# Mutating a minibinder against a winged helix-turn-helix regulator

Target, a winged helix-turn-helix transcriptional regulator from Puniceicoccales: MEHLTIDEEDLARCLWTIGDVTRLRILELLPGSPDCSEGKNVSQIADELDLKQSTVSNHLARMRTLGIVRHTKQCRDVYYWIDPERAEQIEAQLRKALKLG

Starting minibinder, 83 residues: SEEEDDDDETVEELMANLKLWFPFMSVLVRRSGNKDLKEMLKKVEKAYKEVMKRGDEEELRELKRKFFAFLLEILRINREAQS

Modelled complex:
């Protein structure tokens, strides 16, 4: 019997973090690119979801720790976006774990 | 630790998240074709139905941790089946 690999542990933590109804609502608001015109800051996300900014910031921080979400300062404001390269990595890991070729 | 627990999760949020996860894990187990996982799922389902019916916060948090442990087991067994 072999250990769960580092990639599989990473997958489990990513799935567990994404598999939260509030974090899924946040992800639905975020673009898949660092384009400032489509990004949202903490205040905008909190207003749209009727959540405290501290709550949104904590959820974003958890997803940032795993690389799922990134932020940018390119527009002199902090905007968040889903890292598409990380998302593709997670999808590939999930397909492998589910034996979907 | 932060990855283990969302301390500000309400009972309603805990229940919504468990309702999200139970069907998903059921699909993962079914696709695995593994008898041991299917048997474990039956026990998980029984606990899930009982805990969700009572709605006790401490039991819900414990069930959530057991769900994560089960996810790890599903992933481990699926990899072993490939090797």
């Amino acid at each position: 019997m072999e250990h769960l690999t580092i990639d599989e542990e990473d997958l489990a933590r990513c799935l567990w973090t994404i598999g939260d109804v509030t974090r899924l609502r946040i992800l639905e608001l975020l673009p898949g690119s660092p384009d400032c015109s489509e990004g949202k800051n903490v205040s905008q996300i909190a207003d749209e979801l009727d959540l405290k900014q501290s709550t949104v910031s904590n959820h974003l921080a958890r997803m940032r720790t795993l690389g799922i979400v990134r932020h940018t300062k390119q527009c002199r404001d902090v905007y968040y976006w889903i890292d598409p390269e990380r998302a593709e990595q997670i999808e590939a890991q999930l397909r492998k774990a589910l034996k979907l070729g | 630790s932060e990855e283990e627990d969302d301390d500000d999760e309400t009972v309603e949020e805990l229940m919504a998240n468990l309702k999200l996860w139970f069907p998903f894990m059921s699909v993962l187990v079914r696709r695995s074709g593994n008898k041991d996982l299917k048997e474990m799922l039956k026990k998980v389902e029984k606990a899930y139905k009982e805990v969700m019916k009572r709605g006790d916060e401490e039991e819900l948090r414990e069930l959530k941790r057991k769900f994560f442990a089960f996810l790890l087991e599903i992933l481990r067994i699926n990899r072993e089946a490939q090797s």

The target site includes a helix bearing Glu8, Ala12 and Trp16, the following loop at Gly19 and Asp20, and helical Val21, Arg23, Arg62 and Lys96 to Leu98. Every structure and binding verdict here comes from computation, not experiment. Each variant is built on the running best, initially the starting design, and compared with it.

## Glutamate 3 to glutamine, asparagine 17 to methionine, arginine 79 to phenylalanine

What follows from changing these polar residues in binder helices 1, 2 and 4?

Predicted affinity falls. Binder Glu3 and Arg79 originally form salt bridges with target Arg13 and Glu8, while binder Asn17 hydrogen-bonds to target Asp20 and the Val21 backbone. Losing these polar pairings may be the cause, but the variant cannot be placed reliably, and no single mutation can be blamed.

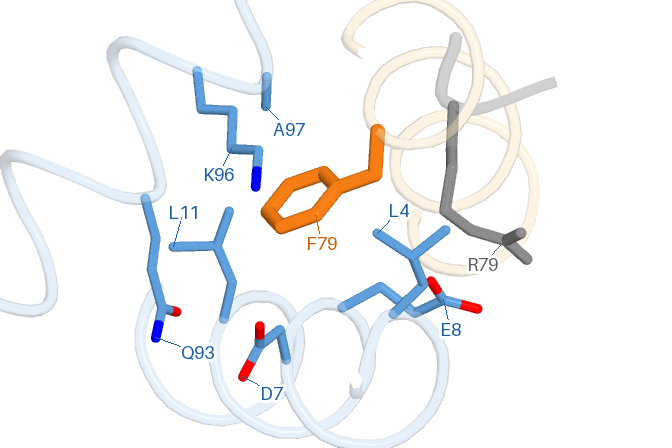
Arginine 79 to phenylalanine near target Glu8, Leu11 and Lys96, with the old side chain gray, the new one orange and target residues blue. The close-ups each come from a single predicted structure, whose polar contacts are dashed; only those that persist from model to model count as bonds in the text.

## Tryptophan 21 to isoleucine

How does a smaller hydrophobic residue fare at this helix 2 position?

The variant is a poorer predicted binder. Binder Trp21 lies against target Leu15, Trp16 and Gly19 and hydrogen-bonds to the Gly19 backbone. No dependable arrangement emerges with isoleucine, plausibly because its side chain is shorter and cannot donate that bond.

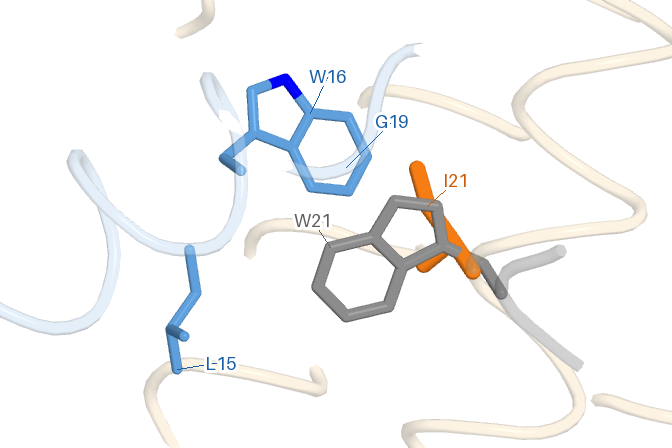
Tryptophan 21 to isoleucine beside target Leu15, Trp16 and Gly19.

## Asparagine 78 to isoleucine

What happens when this helix 4 amide becomes a hydrocarbon?

Predicted affinity rises, and the mutation is carried forward. Binder Asn78 only grazes target Ala97 and Lys99, whereas Ile78 rests against Ala97. Binder Leu72 also gains contact with target Ala12, and Leu75 with target Glu8, suggesting that the nonpolar side chain helps seat the helix.

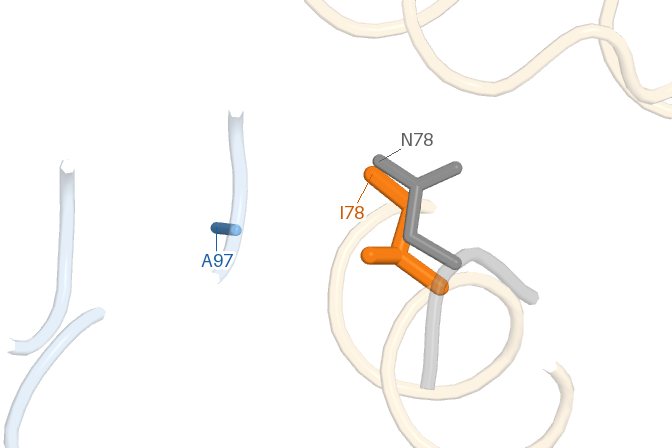
Asparagine 78 to isoleucine next to target Ala97.

## Tryptophan 21 to arginine, phenylalanine 68 to tyrosine, arginine 76 to lysine

How does the design respond to these mutations in helices 2 and 4?

It becomes a far better predicted binder, and all three stay. Binder Arg21 hydrogen-bonds to the target backbone at Trp16 as well as Gly19, despite lying near the like-charged target Arg23. Binder Tyr68 touches target Trp16 but here lacks phenylalanine's contact with Ala12, and position 76 only skims target Glu8 either way.

A long hydrogen-bond donor at 21 would explain both this result and the isoleucine one, though arginine's contribution is not isolated.

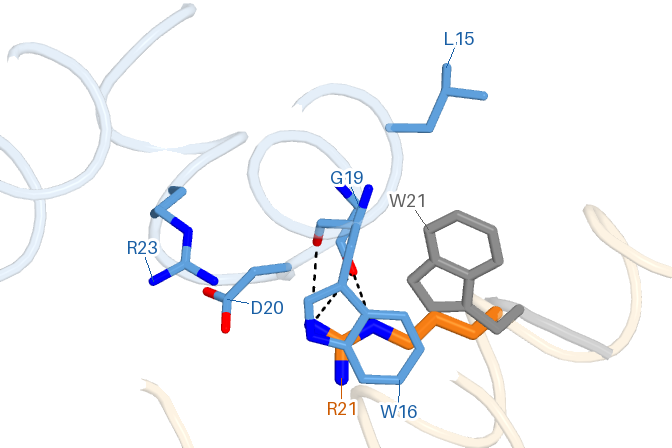
Tryptophan 21 to arginine among target Trp16, Gly19, Asp20 and Arg23.

## Valine 27 to glutamate, lysine 64 to arginine

What comes of a new acid in helix 2 and a different base in helix 4?

The pair is predicted to improve binding and joins the running best. Binder position 27 has no lasting target contact in either form, and Arg64 leans on target Trp16 as lysine does. Arginine's flat guanidinium group can stack on aromatic rings, but the contacts do not explain the gain.

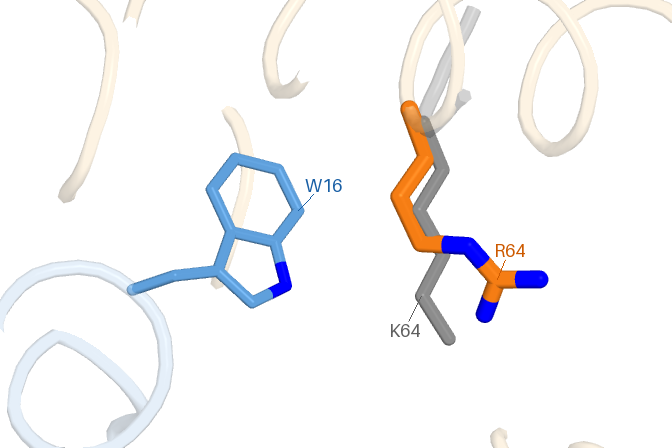
Lysine 64 to arginine beside target Trp16.

## Glutamate 4 to aspartate, glutamate 57 to lysine

Does it matter if a helix 1 acid shortens and a helix 4 charge reverses?

Predicted affinity is about the same, so neither mutation is kept. Neither original residue holds the target steadily; afterwards, binder Asp4 merely brushes target Arg62 and Lys57 remains unengaged. Shifts elsewhere, including a salt bridge from binder Asp8 to target Lys52, bring no clear benefit.

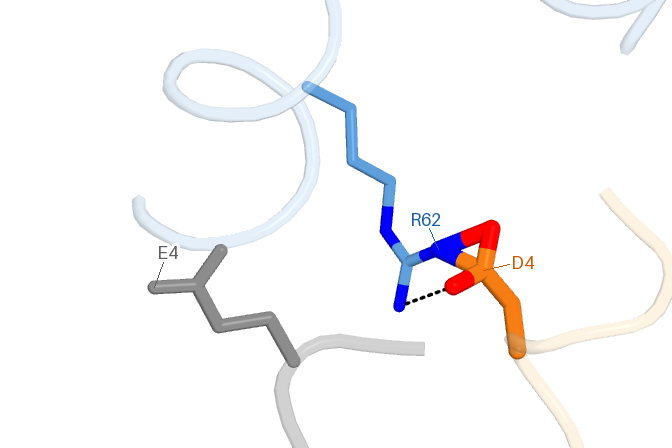
Glutamate 4 to aspartate near target Arg62, with the old binder overlaid on the new pose.

## Glutamate 2 to proline, methionine 25 to isoleucine, glutamate 50 to lysine, glutamate 59 to serine

What is the effect of one mutation in each binder helix?

The result is a better predicted binder, and all four are carried forward. None of the replaced residues engages the target consistently in the preceding design, and of the new ones only Pro2 does, settling against target Arg13 and Trp16. Binder Glu3 also gains contact with Trp16, and Arg79 with target Ile6. Proline's ring suits an aromatic neighbor and may contribute, although the other mutations could act indirectly.

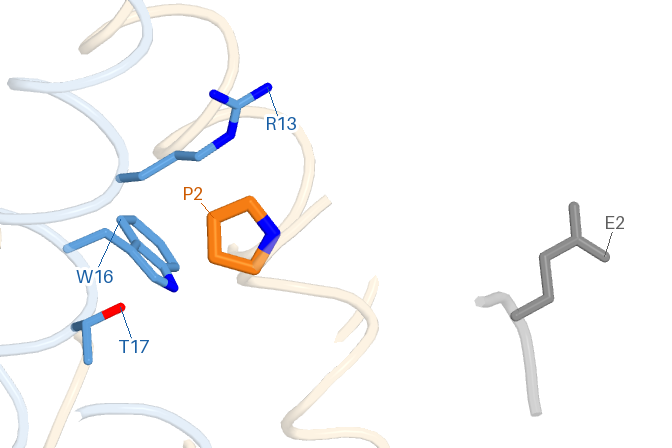
Glutamate 2 to proline near target Arg13, Trp16 and Thr17, with the old binder overlaid on the new pose.

## Leucine 28 to isoleucine, lysine 76 to serine

How do altered branching in helix 2 and a shorter side chain in helix 4 fare?

Together they are predicted to impair binding. Binder Ile28 still meets target Leu98, but Ser76 scarcely reaches target Glu8, against which Lys76 lies in the running best. Binder Arg31 also loses its hydrogen bond to the Leu98 backbone, and Leu72 and Arg79 lose some packing. Either mutation might loosen the fit.

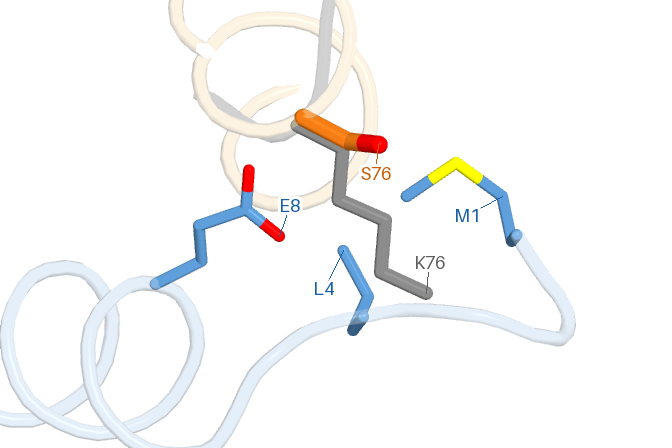
Lysine 76 to serine near target Met1, Leu4 and Glu8.

## Leucine 71 to threonine, leucine 75 to methionine

What happens when these leucines, a turn apart in helix 4, are replaced?

Predicted affinity falls sharply. Binder Leu71 covers target Ala12 and Trp16, while Leu75 fits against target Glu8, Leu11 and Ala12. The variant yields no trustworthy complex. Small, polar threonine and flexible methionine may fill this surface less well, but their effects cannot be separated.

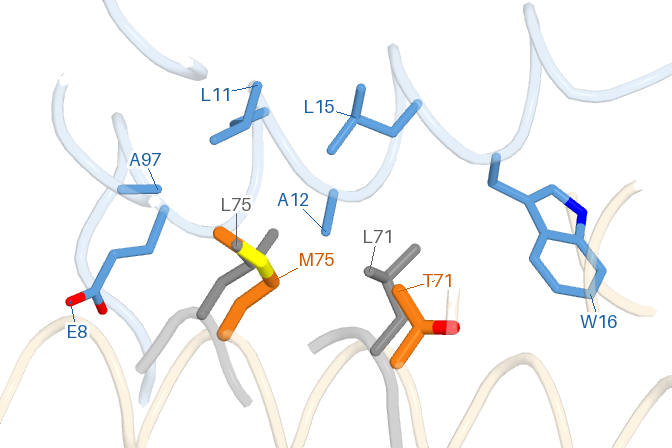
Leucine 71 to threonine and leucine 75 to methionine near target Glu8, Leu11, Ala12 and Trp16.

## Leucine 20 to asparagine, leucine 28 to aspartate

And if these helix 2 leucines become polar?

This variant is a much poorer predicted binder. Binder Leu20 normally lies over target Gly19, Asp20 and Val21, and Leu28 against target Leu98. Where the variant sits is uncertain, but burying an amide and an acid in place of hydrocarbons is probably costly, since both must shed water.

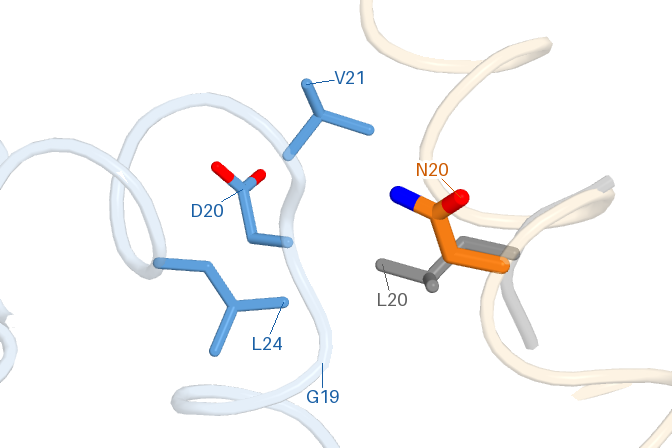
Leucine 20 to asparagine near target Gly19, Asp20 and Val21, with the variant overlaid on the earlier design's pose.

## Leucine 20 to isoleucine

Does side-chain shape alone matter at this helix 2 position?

The mutation is predicted to impair binding. Binder Ile20 retains contact with target Gly19 and Val21 but not Asp20. Elsewhere, binder Asp5 gains a salt bridge to target Arg62, while binder Arg79 leaves target Ile6. Branching nearer the backbone may fit the target loop less well.

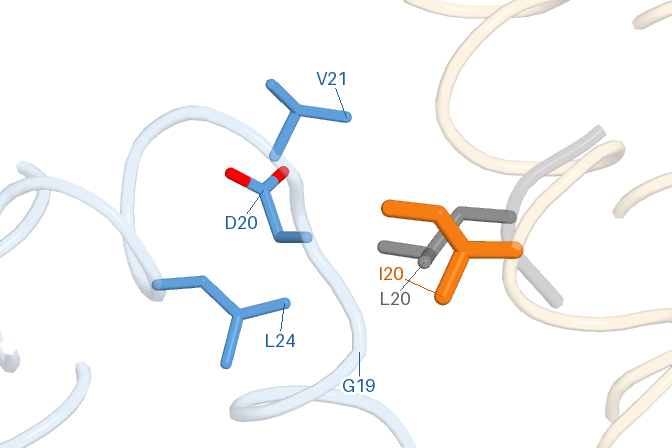
Leucine 20 to isoleucine beside target Gly19, Asp20, Val21 and Leu24.

## Arginine 64 to glutamine

What does removing this helix 4 charge do?

Predicted binding is essentially unchanged, and Arg64 stays. Glutamine also rests on target Trp16, although binder Pro2 loses contact with target Arg13, and binder Glu3 with Trp16. Positive charge therefore seems dispensable at 64, which cautions against crediting arginine for the earlier gain.

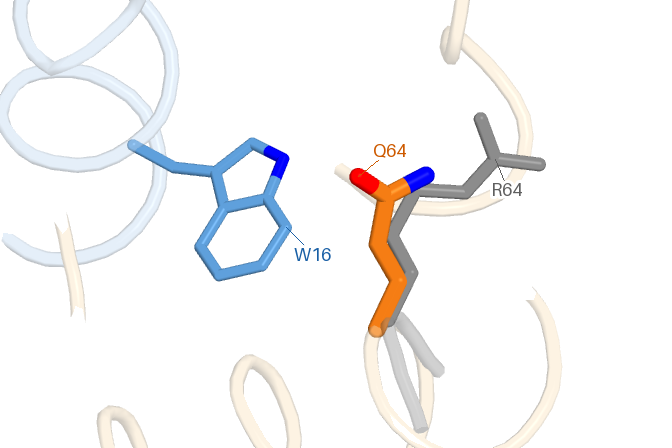
Arginine 64 to glutamine next to target Trp16.

## Glutamate 3 to glutamine, glutamate 9 to leucine, phenylalanine 67 to tryptophan

What follows from removing acids in helix 1 and the next loop while enlarging a helix 4 ring?

Predicted affinity falls steeply. In the running best, binder Glu3 and Phe67 touch target Trp16, and binder Glu9 sits near the like-charged target Asp20. Any relief of that repulsion is apparently outweighed, perhaps by crowding from Trp67, but without a reliable model of the complex the cause remains open.

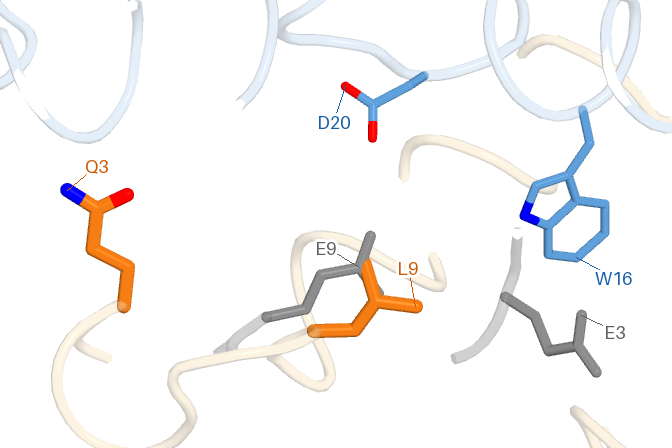
Glutamate 3 to glutamine and glutamate 9 to leucine near target Trp16 and Asp20, with the variant overlaid on the earlier design's pose.

## Leucine 75 to arginine

How does a positive charge fare at this point in helix 4?

It is predicted to impair binding severely. Binder Arg75 still touches target Ala12 but gives up leucine's contacts with Glu8 and Leu11, and forms no salt bridge with Glu8. Binder Tyr68 and Leu72 also lose Ala12, suggesting that the long, charged side chain disturbs packing along the helix.

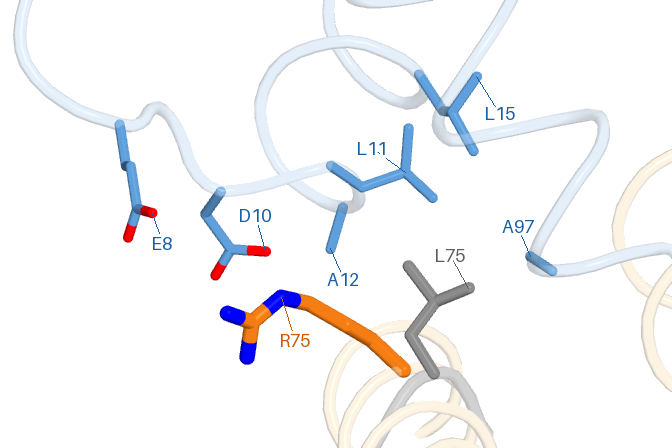
Leucine 75 to arginine among target Glu8, Leu11, Ala12 and Leu15.

## Aspartate 8 to glutamate, tyrosine 68 to alanine

What results from lengthening a binder loop acid and removing a helix 4 ring?

The design becomes a far poorer predicted binder. Binder Asp8 forms a salt bridge with target Arg62, whereas its replacement finds no stable partner. Binder Ala68 still touches target Trp16 but loses Ala12, and helix 1 sheds contacts with target Trp16 and Arg62. Lost charge pairing and lost bulk could both contribute.

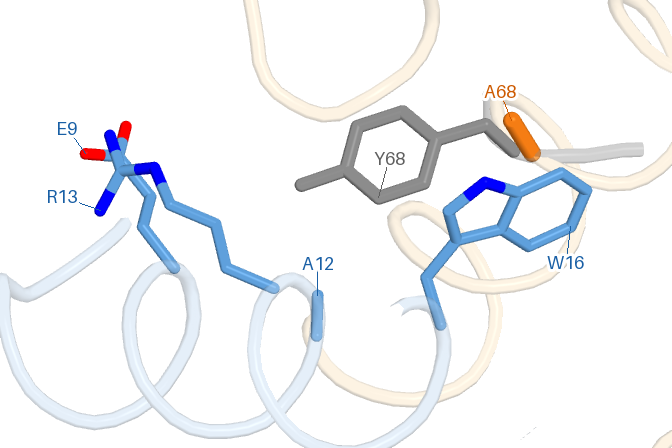
Tyrosine 68 to alanine near target Glu9, Ala12, Arg13 and Trp16.

## Aspartate 5 to glutamate

Does a longer acid at this helix 1 position make a difference?

Predicted affinity holds roughly level, and Asp5 is retained. Binder Glu5 no longer lies against target Arg62 but preserves the backbone hydrogen bond to it, which may be why side-chain length matters little.

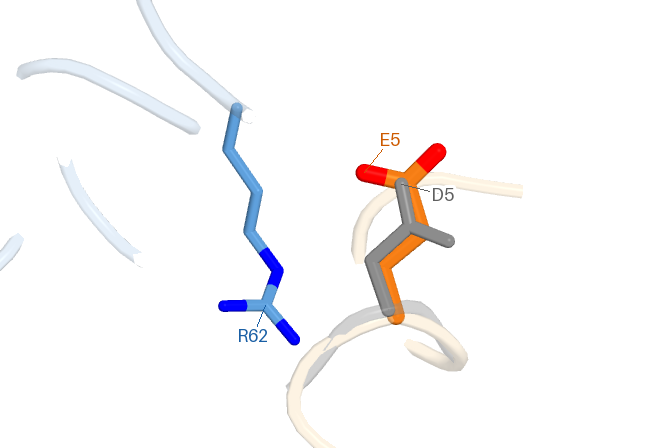
Aspartate 5 to glutamate beside target Arg62.

## The resulting design

The overall best has this sequence: SPEEDDDDETVEELMANLKLRFPFISELVRRSGNKDLKEMLKKVEKAYKKVMKRGDEESLRELRRKFYAFLLEILKIIREAQS

It carries Pro2, Arg21, Ile25, Glu27, Lys50, Ser59, Arg64, Tyr68, Lys76 and Ile78. It is a far better predicted binder than the starting design, and its interface is modelled with confidence.

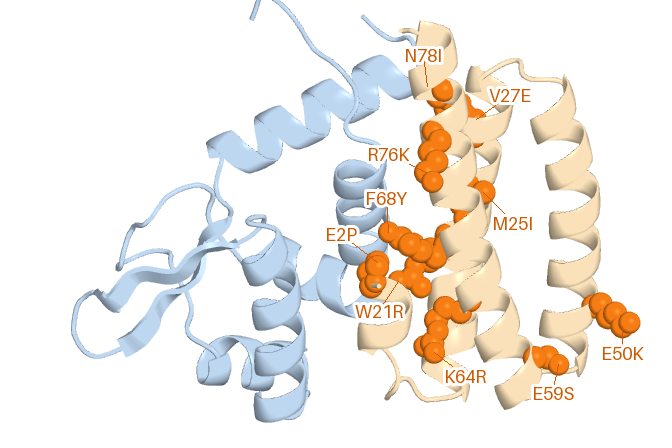
The final complex, with the target pale blue, the binder pale orange and side chains that differ from the start as orange spheres.

## What this target wants from a binder

The predictions favor a closely fitted nonpolar face on binder helix 4. Phe67, Tyr68, Leu71, Leu72 and Leu75 cover the target helix around Ala12 and Trp16, and Ile78 extends that face to target Ala97. Single mutations support leucine over arginine at 75 and isoleucine over asparagine at 78, while position 64 accepts arginine or glutamine.

On binder helix 2, they favor leucine at 20 and probably at 28, with a long hydrogen-bond donor at 21 reaching the target backbone. Binder Asn17 bonds to target Asp20, binder Asp6 and Asp8 pair with target Arg62, and binder Pro2 adds cover for target Trp16, though none of these is tested alone.

The predictions argue against polar or charged replacements for the interface leucines and against isoleucine at 20 or 21. Combined mutations also suggest caution about shrinking Tyr68 or Lys76, enlarging Phe67, or removing the polar pairings of binder Asp8, Asn17 and Arg79.